# DUF6935 and a nanobody: reading an interface one change at a time

The target is a DUF6935 domain-containing protein from unclassified Lachnospiraceae.

Target sequence: MSAYTFDKLPSTVEEFKACPYLDLKDAHNTFAMFIVALEIFVQNQEAGIECINILRGPVPMSPMDVSFLKERLSDKKYLPMVYLNGATPANNYTPSAPLTIVTKEDPAPQYAGGDNFRRVFVKQEGFDNPRYATFRSKGNDWFIYEYSGILMSVKTPAKEDPWS

Starting nanobody sequence: QVQLQESGGGSVQAGGSLRLSCVASGSVSGILAMDWYRQAPGKQRELVAGISDSGRTYYGDFVKGRFTISRDNAKNTVYLQMDSLKPEDTAVYYCAALALASDWELTEYWGHGTQVTVSS

Backbone model:
Amino acid sequence: MSAYTFDKLPSTVEEFKACPYLDLKDAHNTFAMFIVALEIFVQNQEAGIECINILRGPVPMSPMDVSFLKERLSDKKYLPMVYLNGATPANNYTPSAPLTIVTKEDPAPQYAGGDNFRRVFVKQEGFDNPRYATFRSKGNDWFIYEYSGILMSVKTPAKEDPWS
Amino acid sequence: QVQLQESGGGSVQAGGSLRLSCVASGSVSGILAMDWYRQAPGKQRELVAGISDSGRTYYGDFVKGRFTISRDNAKNTVYLQMDSLKPEDTAVYYCAALALASDWELTEYWGHGTQVTVSS
Repeated sequence: MSAYTFDKLPSTVEEFKACPYLDLKDAHNTFAMFIVALEIFVQNQEAGIECINILRGPVPMSPMDVSFLKERLSDKKYLPMVYLNGATPANNYTPSAPLTIVTKEDPAPQYAGGDNFRRVFVKQEGFDNPRYATFRSKGNDWFIYEYSGILMSVKTPAKEDPWS
Repeated sequence: QVQLQESGGGSVQAGGSLRLSCVASGSVSGILAMDWYRQAPGKQRELVAGISDSGRTYYGDFVKGRFTISRDNAKNTVYLQMDSLKPEDTAVYYCAALALASDWELTEYWGHGTQVTVSS
């Protein structure tokens, strides 16, 4: 388990690059910074793409990868906040202070796909089953490799739910 | 709870082929992997093949390219295509699923097994 706390999330490319958690030698760090990069993306797509490409390393997003992000996030701009502690459907995904991202160890690492692959798991109130992203190593760095599961639908926030 | 149902076992001559199926039902959304294991009398159960929820496949060393695992997500079904069968492949073949619950508990679910018999 790892925890990443912020008084305020990095909101620009410059702030992202200066974040002390941006240390790719640990896939958990890469995961936490991916959540930060998604929040930057929903606020400024160009800035978010640049941040995500830092985390992707040798394989920057193709136009198809960018289109997938836009499709998944266009009507769910709250999605990055789902991954912060205290964010629930009932409070419209408003996280608790201090802003905290919590990552969990892979409970079944034999299924990660080999020595140069790792998974980082997460569970928050917005979804029922733990989710993960996959990371691929190059040298000592762990780059984000597969993250479609992080972009899956979540429970509708109360203000958008006509049945709430 | 996950329920697993194997099918497709039977008897074949050496060099023949069989295709095993395993259908998962119940709480399938938490499944991280589905595997085939086998157990011959007097031997320990051993991994034959597996497929993760992301589609990555893995095989036991003894398989040596003779078996292929695949998945049909729409039917919650995994398949094991078994080619170039040898008498040494005679065993009960079990489908297994590893599921991760919302409370982080890992549970292994097992099918009842299907007999594969390869005669020389």

Every structure and every change in binding discussed here was computed by a prediction model that judged the interface, and nothing was measured at the bench.

## The third and first loops

We began in the binder's third loop, with L100->E. Residues are numbered straight along each chain as shown, not by an antibody scheme. In the starting nanobody, which was our first baseline, L100 nestled against the target's P107, F121 and P130. If you made L100->E in this binder, predicted binding to the target went down, and by a large margin. The model could not place E100 with any confidence, so its new contacts can't be read. A likely reason is that a charged side chain was a poor replacement for a greasy one among nonpolar neighbors. The baseline stayed as it was.

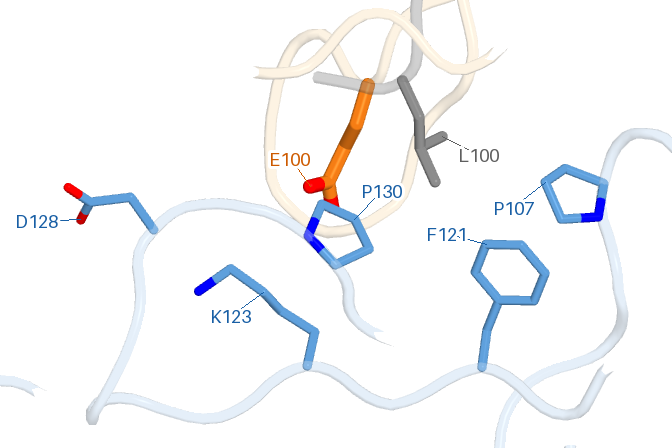
Close-up of L100->E, with the old side chain in gray, the new one in orange, and the target's P107, F121, K123, D128 and P130 in blue. The close-ups each come from a single predicted structure, whose polar contacts are dashed; only those that persist from model to model count as bonds in the text.

Next came the first loop, with two changes made together: G30->S and L32->V. In the baseline, G30 only grazed the target's N129, while L32 sat against the target's F121. When introduced into this binder, the pair greatly impaired predicted binding to the target. Neither new residue was placed confidently. Valine is smaller than leucine, so it may have filled the space by F121 less well, but the two changes were not separated. We kept the baseline.

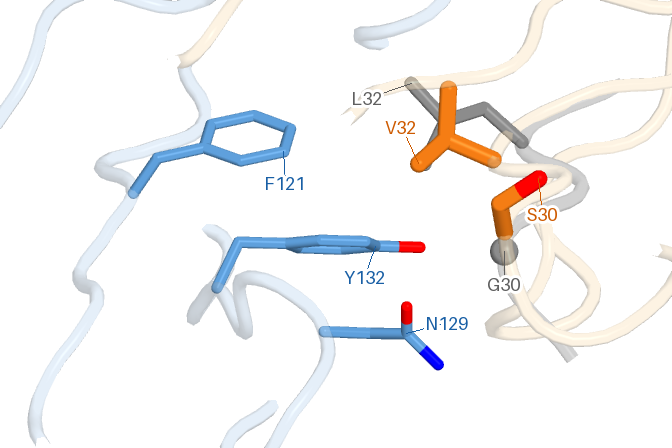
Close-up of L32->V and G30->S, with the target's F121, N129 and Y132 drawn.

## Around the target's Y111

The next design also carried two changes, S29->E in the first loop and Y58->L in the second. Before them, S29 hydrogen-bonded to the target's N129, and Y58 lay against the target's Y111. It was the variant with both changes whose binding we assessed here, and that binding was predicted to be stronger than the baseline's. E29 kept only a faint contact with N129. L58 rested against the target's Q110 and Y111, and the binder's unchanged S52 now met Y111 as well. Perhaps leucine's flexible, nonpolar side chain suited this surface, but we can't say how much each change contributed. Both were carried forward into a new baseline.

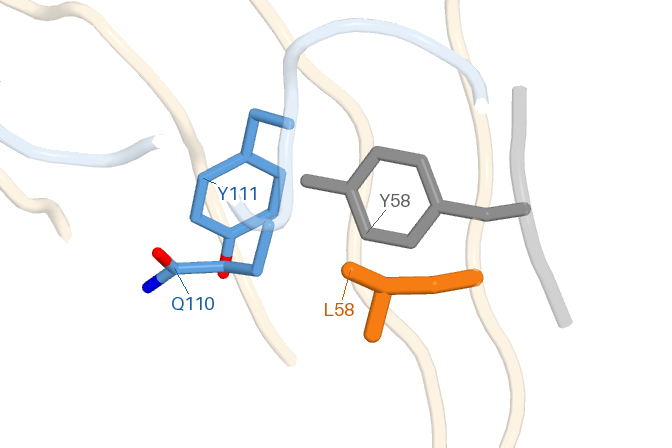
Close-up of Y58->L beside the target's Q110 and Y111.

From there we went to L98->F in the third loop. L98 had only light contact with the target's A108 and Y111. Compared with the baseline, L98->F produced much looser predicted binding. F98 held no dependable contact with the target, and the neighboring L100 lost its contact with the target's F121. The larger ring may have been too bulky for this spot and disturbed its neighbor. The baseline did not change.

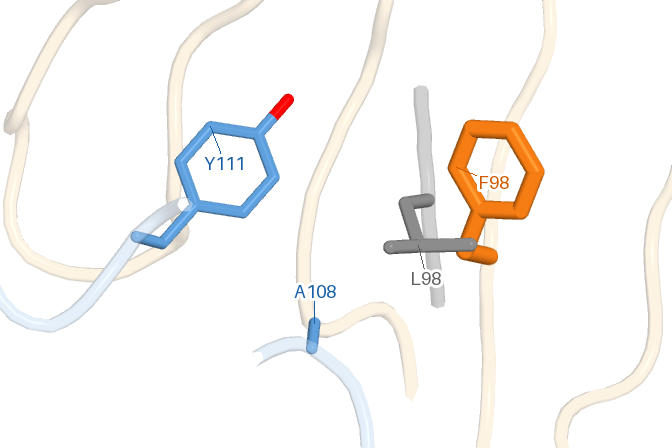
Close-up of L98->F, with the target's A108 and Y111 drawn.

We stayed at the same position with L98->I, again starting from a leucine that lightly touched the target's A108 and Y111. In the L98->I variant, the predicted interaction with the target was weakened, though not as severely as with phenylalanine. What's odd is that I98 settled more firmly against Y111 than L98 had. The contacts therefore don't explain the loss. Isoleucine has the same size and greasiness as leucine but a different shape, and shape may be what mattered. L98 remained.

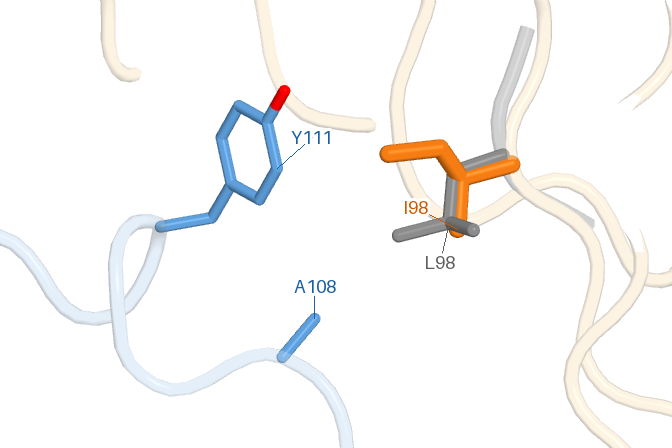
Close-up of L98->I, with the target's A108 and Y111 drawn.

The mirror-image swap, I51->L, came in the second loop. I51 had just a slight contact with the target's Y111. If you made I51->L in this binder, predicted binding to the target went down. L51 had no lasting contact with the target. So little was touching in the first place that the contacts offer only a thin explanation, though here too a change of shape alone may have counted. I51 stayed in the baseline.

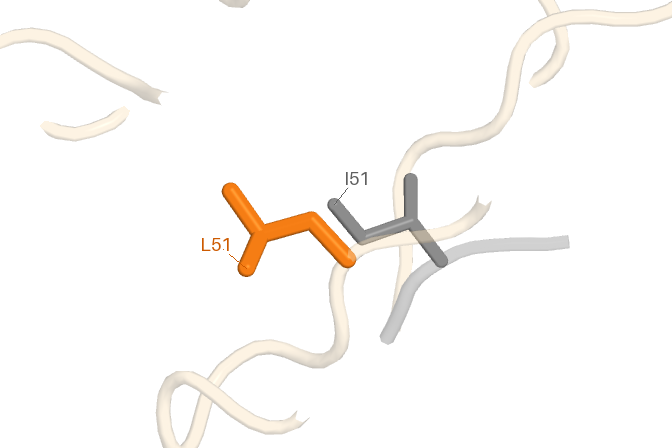
Close-up of I51->L, where no target residue is close enough to be drawn.

## From F121 to N129

Back in the third loop, we paired L100->Q with A101->N. L100 was in contact with the target's P107, F121 and P130, and A101 lightly touched P130. When introduced into this binder, the two changes together greatly impaired predicted binding to the target. Q100 kept only P107, and N101 had no stable contact. Elsewhere, the binder's L32 moved from F121 to P107, D53 lost its packing against the target's Y132, and R56 lost the target's F117. Putting two polar side chains in a largely nonpolar area is a plausible cause, but the design doesn't tell us which one did the harm. Neither was kept.

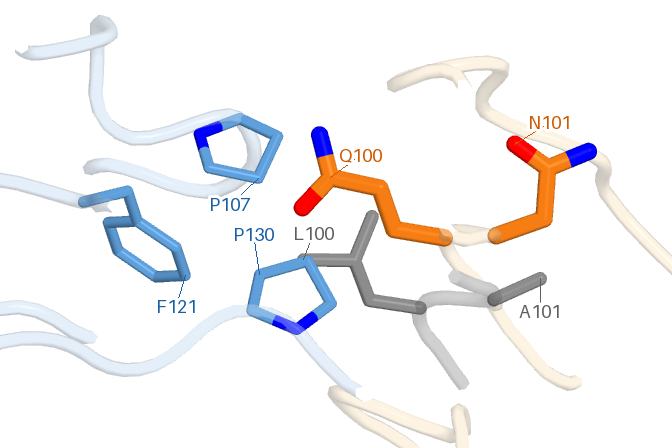
Close-up of L100->Q and A101->N, with the target's P107, F121 and P130 drawn.

Then we returned to the first loop for G30->Q on its own. G30, with no side chain to offer, barely met the target's N129. It was the G30->Q variant whose binding we assessed here, and that binding was predicted to be far weaker than the baseline's. Yet Q30 gained contacts: it rested against N129, and its side chain hydrogen-bonded to the backbone of the target's P130. Meanwhile R56 lost F117, and W104 lost the target's V122. The contacts don't account for so large a drop. One possibility is that a bulky side chain was costly where glycine had been. G30 was retained.

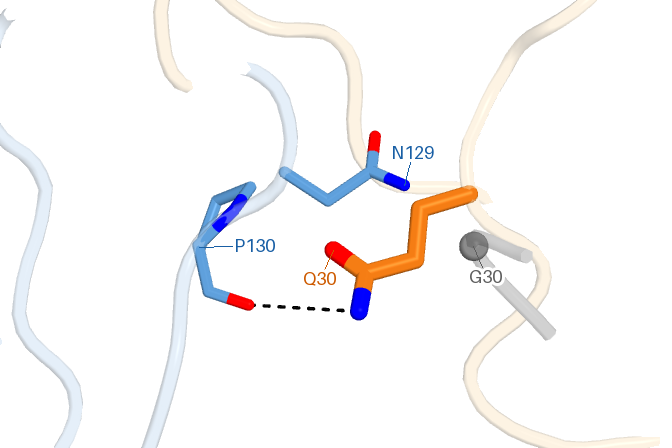
Close-up of G30->Q, with the target's N129 and P130 drawn.

## The second loop

D53->E lengthened an acidic side chain without altering its charge. In the baseline, D53 formed a salt bridge with the target's R119, hydrogen-bonded to the target's Y132, and also packed against that tyrosine. Compared with the baseline, D53->E produced looser predicted binding. E53 kept both contacts with Y132 but lost the salt bridge. There were knock-on shifts too: L32 swapped F121 for P107, L100 lost F121, and R56 left F117 for Y111, where its side chain also hydrogen-bonded to the backbone. The right charge at the wrong length may explain the loss. D53 stayed.

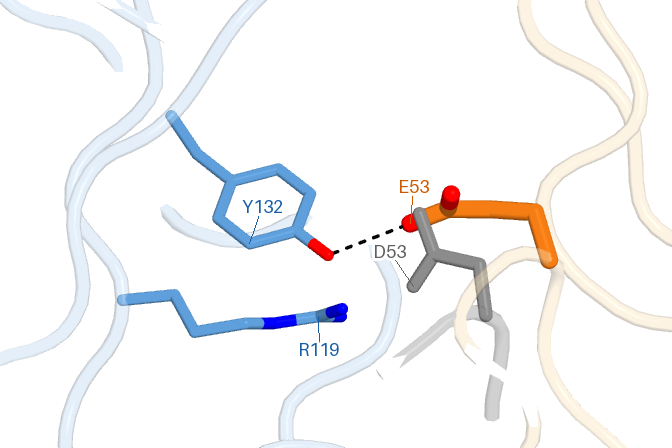
Close-up of D53->E, with the target's R119 and Y132 drawn.

Three residues along the same loop, we tried R56->F. R56 had been lying against the target's G113 and F117. In the R56->F variant, the predicted interaction with the target was strengthened. F56 kept G113, gave up F117, and took up a place against Y111. This change stood alone, so the gain belongs to it. A likely reason is that a flat aromatic ring suited the tyrosine and glycine surface better than a long, charged side chain did. F56 joined E29 and L58 in the new baseline.

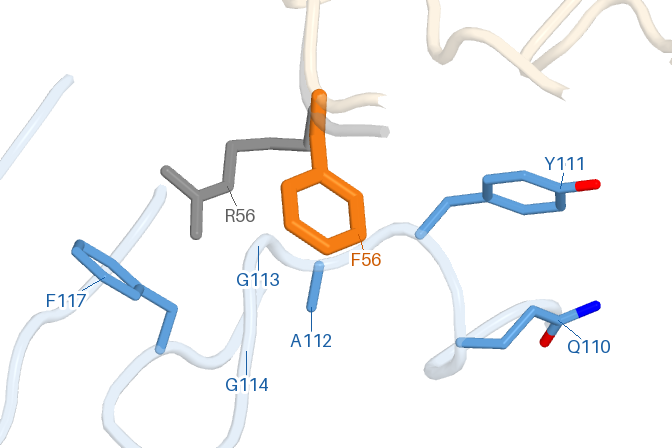
Close-up of R56->F, with the target's Q110, Y111, A112, G113, G114 and F117 drawn.

## Along the third loop

With F56 in place, we looked at S102->L. S102 had only glancing contact with the target's K123, D128 and P130. If you made S102->L in this binder, predicted binding to the target went down. This happened even though L102 gained a hydrogen bond from its backbone to K123 and packed against D128. In exchange, L98 lost its contact with Y111, and W104 lost V122. A greasy side chain beside charged residues is a weak match, which may be part of the story. S102 was kept.

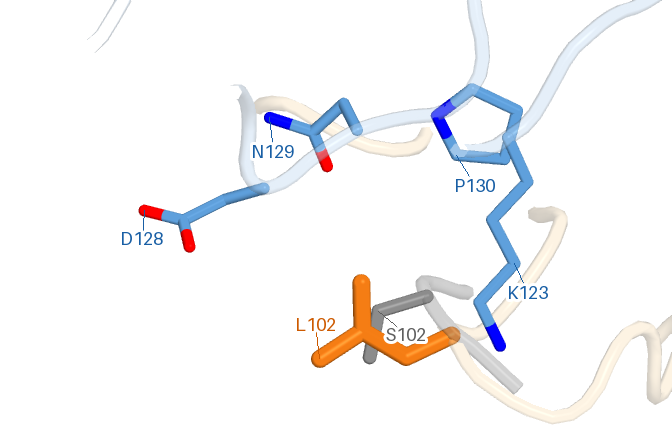
Close-up of S102->L, with the target's K123, D128, N129 and P130 drawn.

Since the baseline had changed, L98->I was worth another look. L98 now sat firmly against the target's Y111. When introduced into this binder, L98->I again impaired predicted binding to the target. I98 held on to Y111, and the only contact lost was the one between W104 and V122. That is not much to go on, but the preference for leucine held with F56 present, and side-chain shape remains a reasonable guess. L98 stayed.

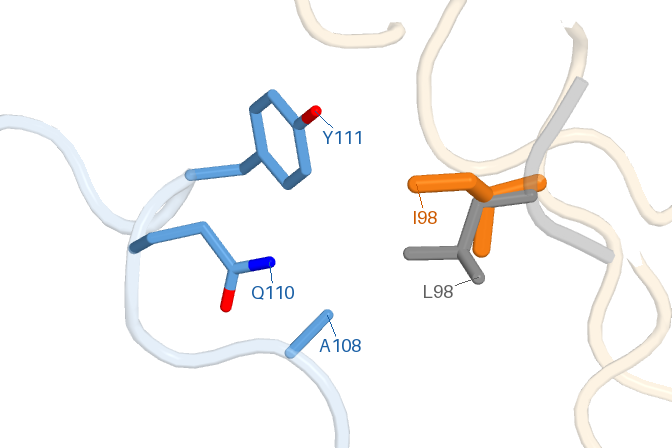
Close-up of L98->I in the updated baseline, with the target's A108, Q110 and Y111 drawn.

The next design joined D53->I to W104->L. D53 had its salt bridge to R119 and its hydrogen bond and packing with Y132. W104 covered a broad patch of the target: K104, F121, V122, K123 and P130. It was the variant with both changes whose binding we assessed here, and that binding was predicted to be far weaker than the baseline's. I53 only brushed Y132. L104 kept everything except V122, S102 gained a backbone hydrogen bond to K123, and L32 lost F121. Isoleucine can't carry the charge that paired with R119, which is a likely part of the cost, although the two changes were not tested apart here. Both were dropped.

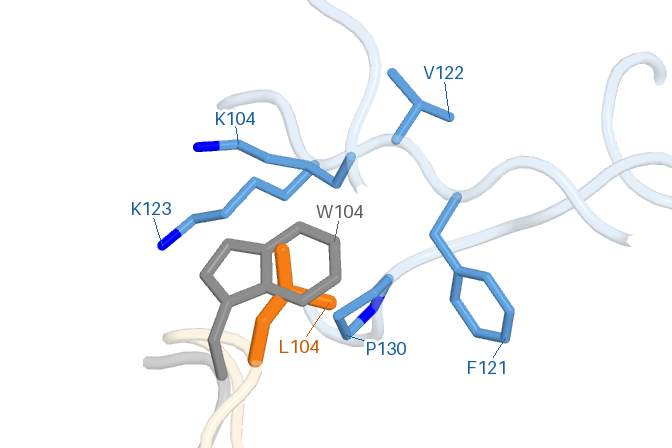
Close-up of W104->L, with the target's K104, F121, V122, K123 and P130 drawn.

W104->F then tested a smaller aromatic at the same place, against the same five target residues. Compared with the baseline, W104->F produced equivalent predicted binding. F104 still met K104, F121, K123 and P130, and lost only V122. It seems that an aromatic ring was enough here, and that the V122 contact was dispensable. With nothing gained, the baseline kept its tryptophan.

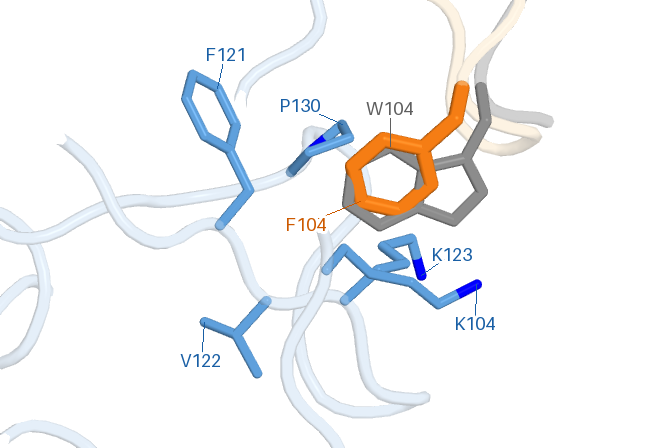
Close-up of W104->F, with the target's K104, F121, V122, K123 and P130 drawn.

## Across all three loops

We then put G30->S and L32->V, the earlier first-loop pair, into the updated baseline. G30 still lightly touched N129, and L32 still sat against F121. In the variant with both changes, the predicted interaction with the target was greatly weakened, as before. Neither S30 nor V32 held a stable contact, and W104 lost V122. The smaller valine may have given up useful contact with F121, but the pair remains unseparated. The baseline was unchanged.

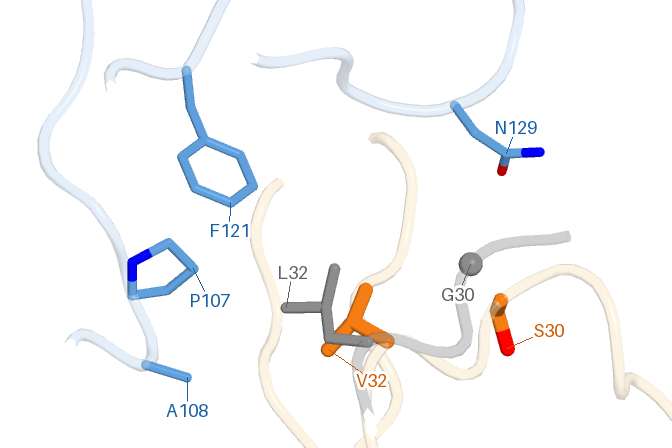
Close-up of L32->V and G30->S in the updated baseline, with the target's P107, A108, F121 and N129 drawn.

Near the end of the third loop we made L106->I. L106 rested against the target's P107. If you made L106->I in this binder, predicted binding to the target went down. I106 touched the same proline, so the contacts don't explain the result. As at position 98, the difference between the two side chains is one of shape, not greasiness. L106 remained.

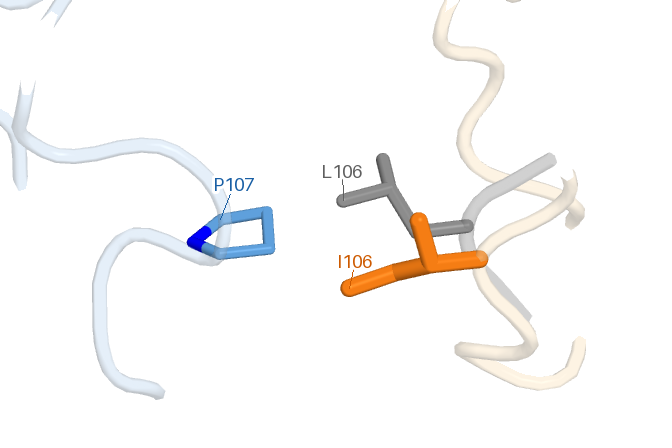
Close-up of L106->I beside the target's P107.

Another pairing followed, G30->A with D53->E. G30 had its faint contact with N129, and D53 its salt bridge to R119 alongside its contacts with Y132. When introduced into this binder, the two changes together impaired predicted binding to the target. A30 packed against N129, and the backbone of the binder's V28 gained a hydrogen bond to N129. E53 kept its hydrogen bond to Y132 but lost the packing and the salt bridge. The lost salt bridge fits the earlier result for D53->E alone, while the share owed to A30 is unknown. Neither change was adopted.

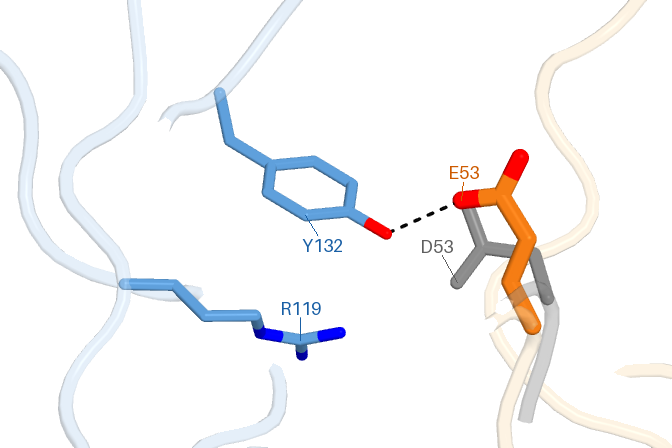
Close-up of D53->E in the updated baseline, with the target's R119 and Y132 drawn.

We also combined S54->T in the second loop with L100->I in the third. S54 lightly touched Y132, and L100 held P107, F121 and P130. It was the variant with both changes whose binding we assessed here, and that binding was predicted to be far weaker than the baseline's. T54 behaved much as S54 had. I100 kept the two prolines but lost F121, which may well have mattered, though the pairing leaves some doubt. The baseline stood.

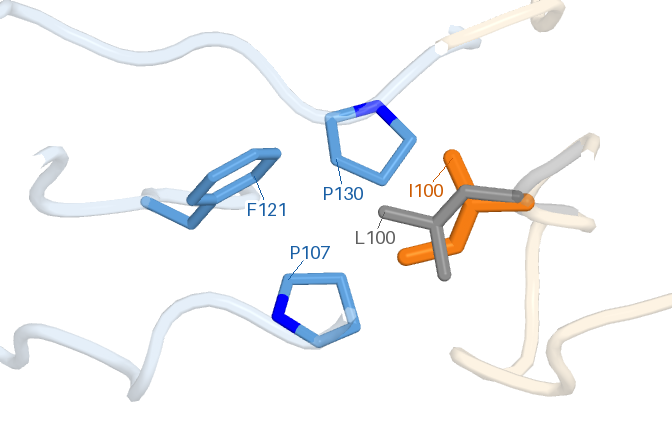
Close-up of L100->I, with the target's P107, F121 and P130 drawn.

## The assembled interface

The best design overall was therefore the baseline carrying S29->E, Y58->L and R56->F. Its binding was predicted to be far stronger than that of the starting nanobody, and the model was confident in its interface.

Best design sequence: QVQLQESGGGSVQAGGSLRLSCVASGSVEGILAMDWYRQAPGKQRELVAGISDSGFTLYGDFVKGRFTISRDNAKNTVYLQMDSLKPEDTAVYYCAALALASDWELTEYWGHGTQVTVSS

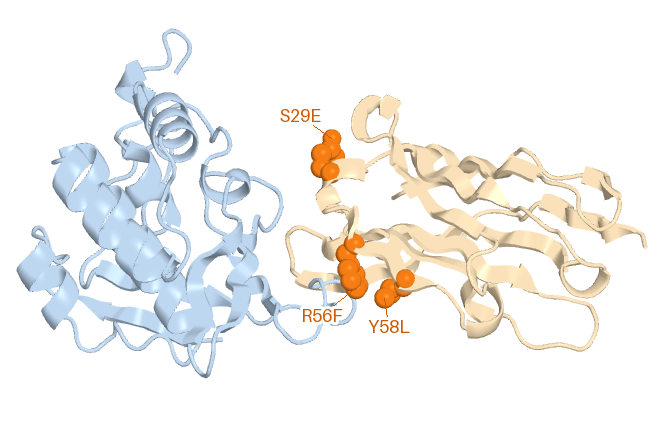
The whole complex, with the target in pale blue, the binder in pale orange, and the side chains that differ from the start shown as orange spheres.

## What this target wants from a binder

The predictions favor a greasy, well-shaped third loop. Position 100 wants leucine against the target's P107, F121 and P130: glutamate, glutamine and isoleucine all came with large losses, though only glutamate was tried alone. Leucine is also favored at 98 and 106, where even isoleucine cost something. Position 104 wants an aromatic, and tryptophan and phenylalanine did equally well.

In the second loop, the predictions favor aspartate at 53, where it can reach both R119 and Y132. Glutamate kept the charge but still lost ground. Phenylalanine at 56 beat arginine beside Y111 and G113, and isoleucine at 51 beat leucine. Leucine at 58 belongs to a favorable pair with glutamate at 29, but their separate worth is unknown.

In the first loop, it looks best to leave glycine at 30. Glutamine alone was costly there, and the serine and alanine designs, each with a second change, also lost. Leucine at 32 looks worth keeping for F121, with the caveat that valine was tested only alongside a change at 30.

The things to avoid are polar or charged side chains at 100, a bulky ring at 98, and leucine at 102 near K123 and D128. It is also risky to judge a design by its new contacts alone: G30->Q and S102->L both gained some, and both were predicted to bind less well.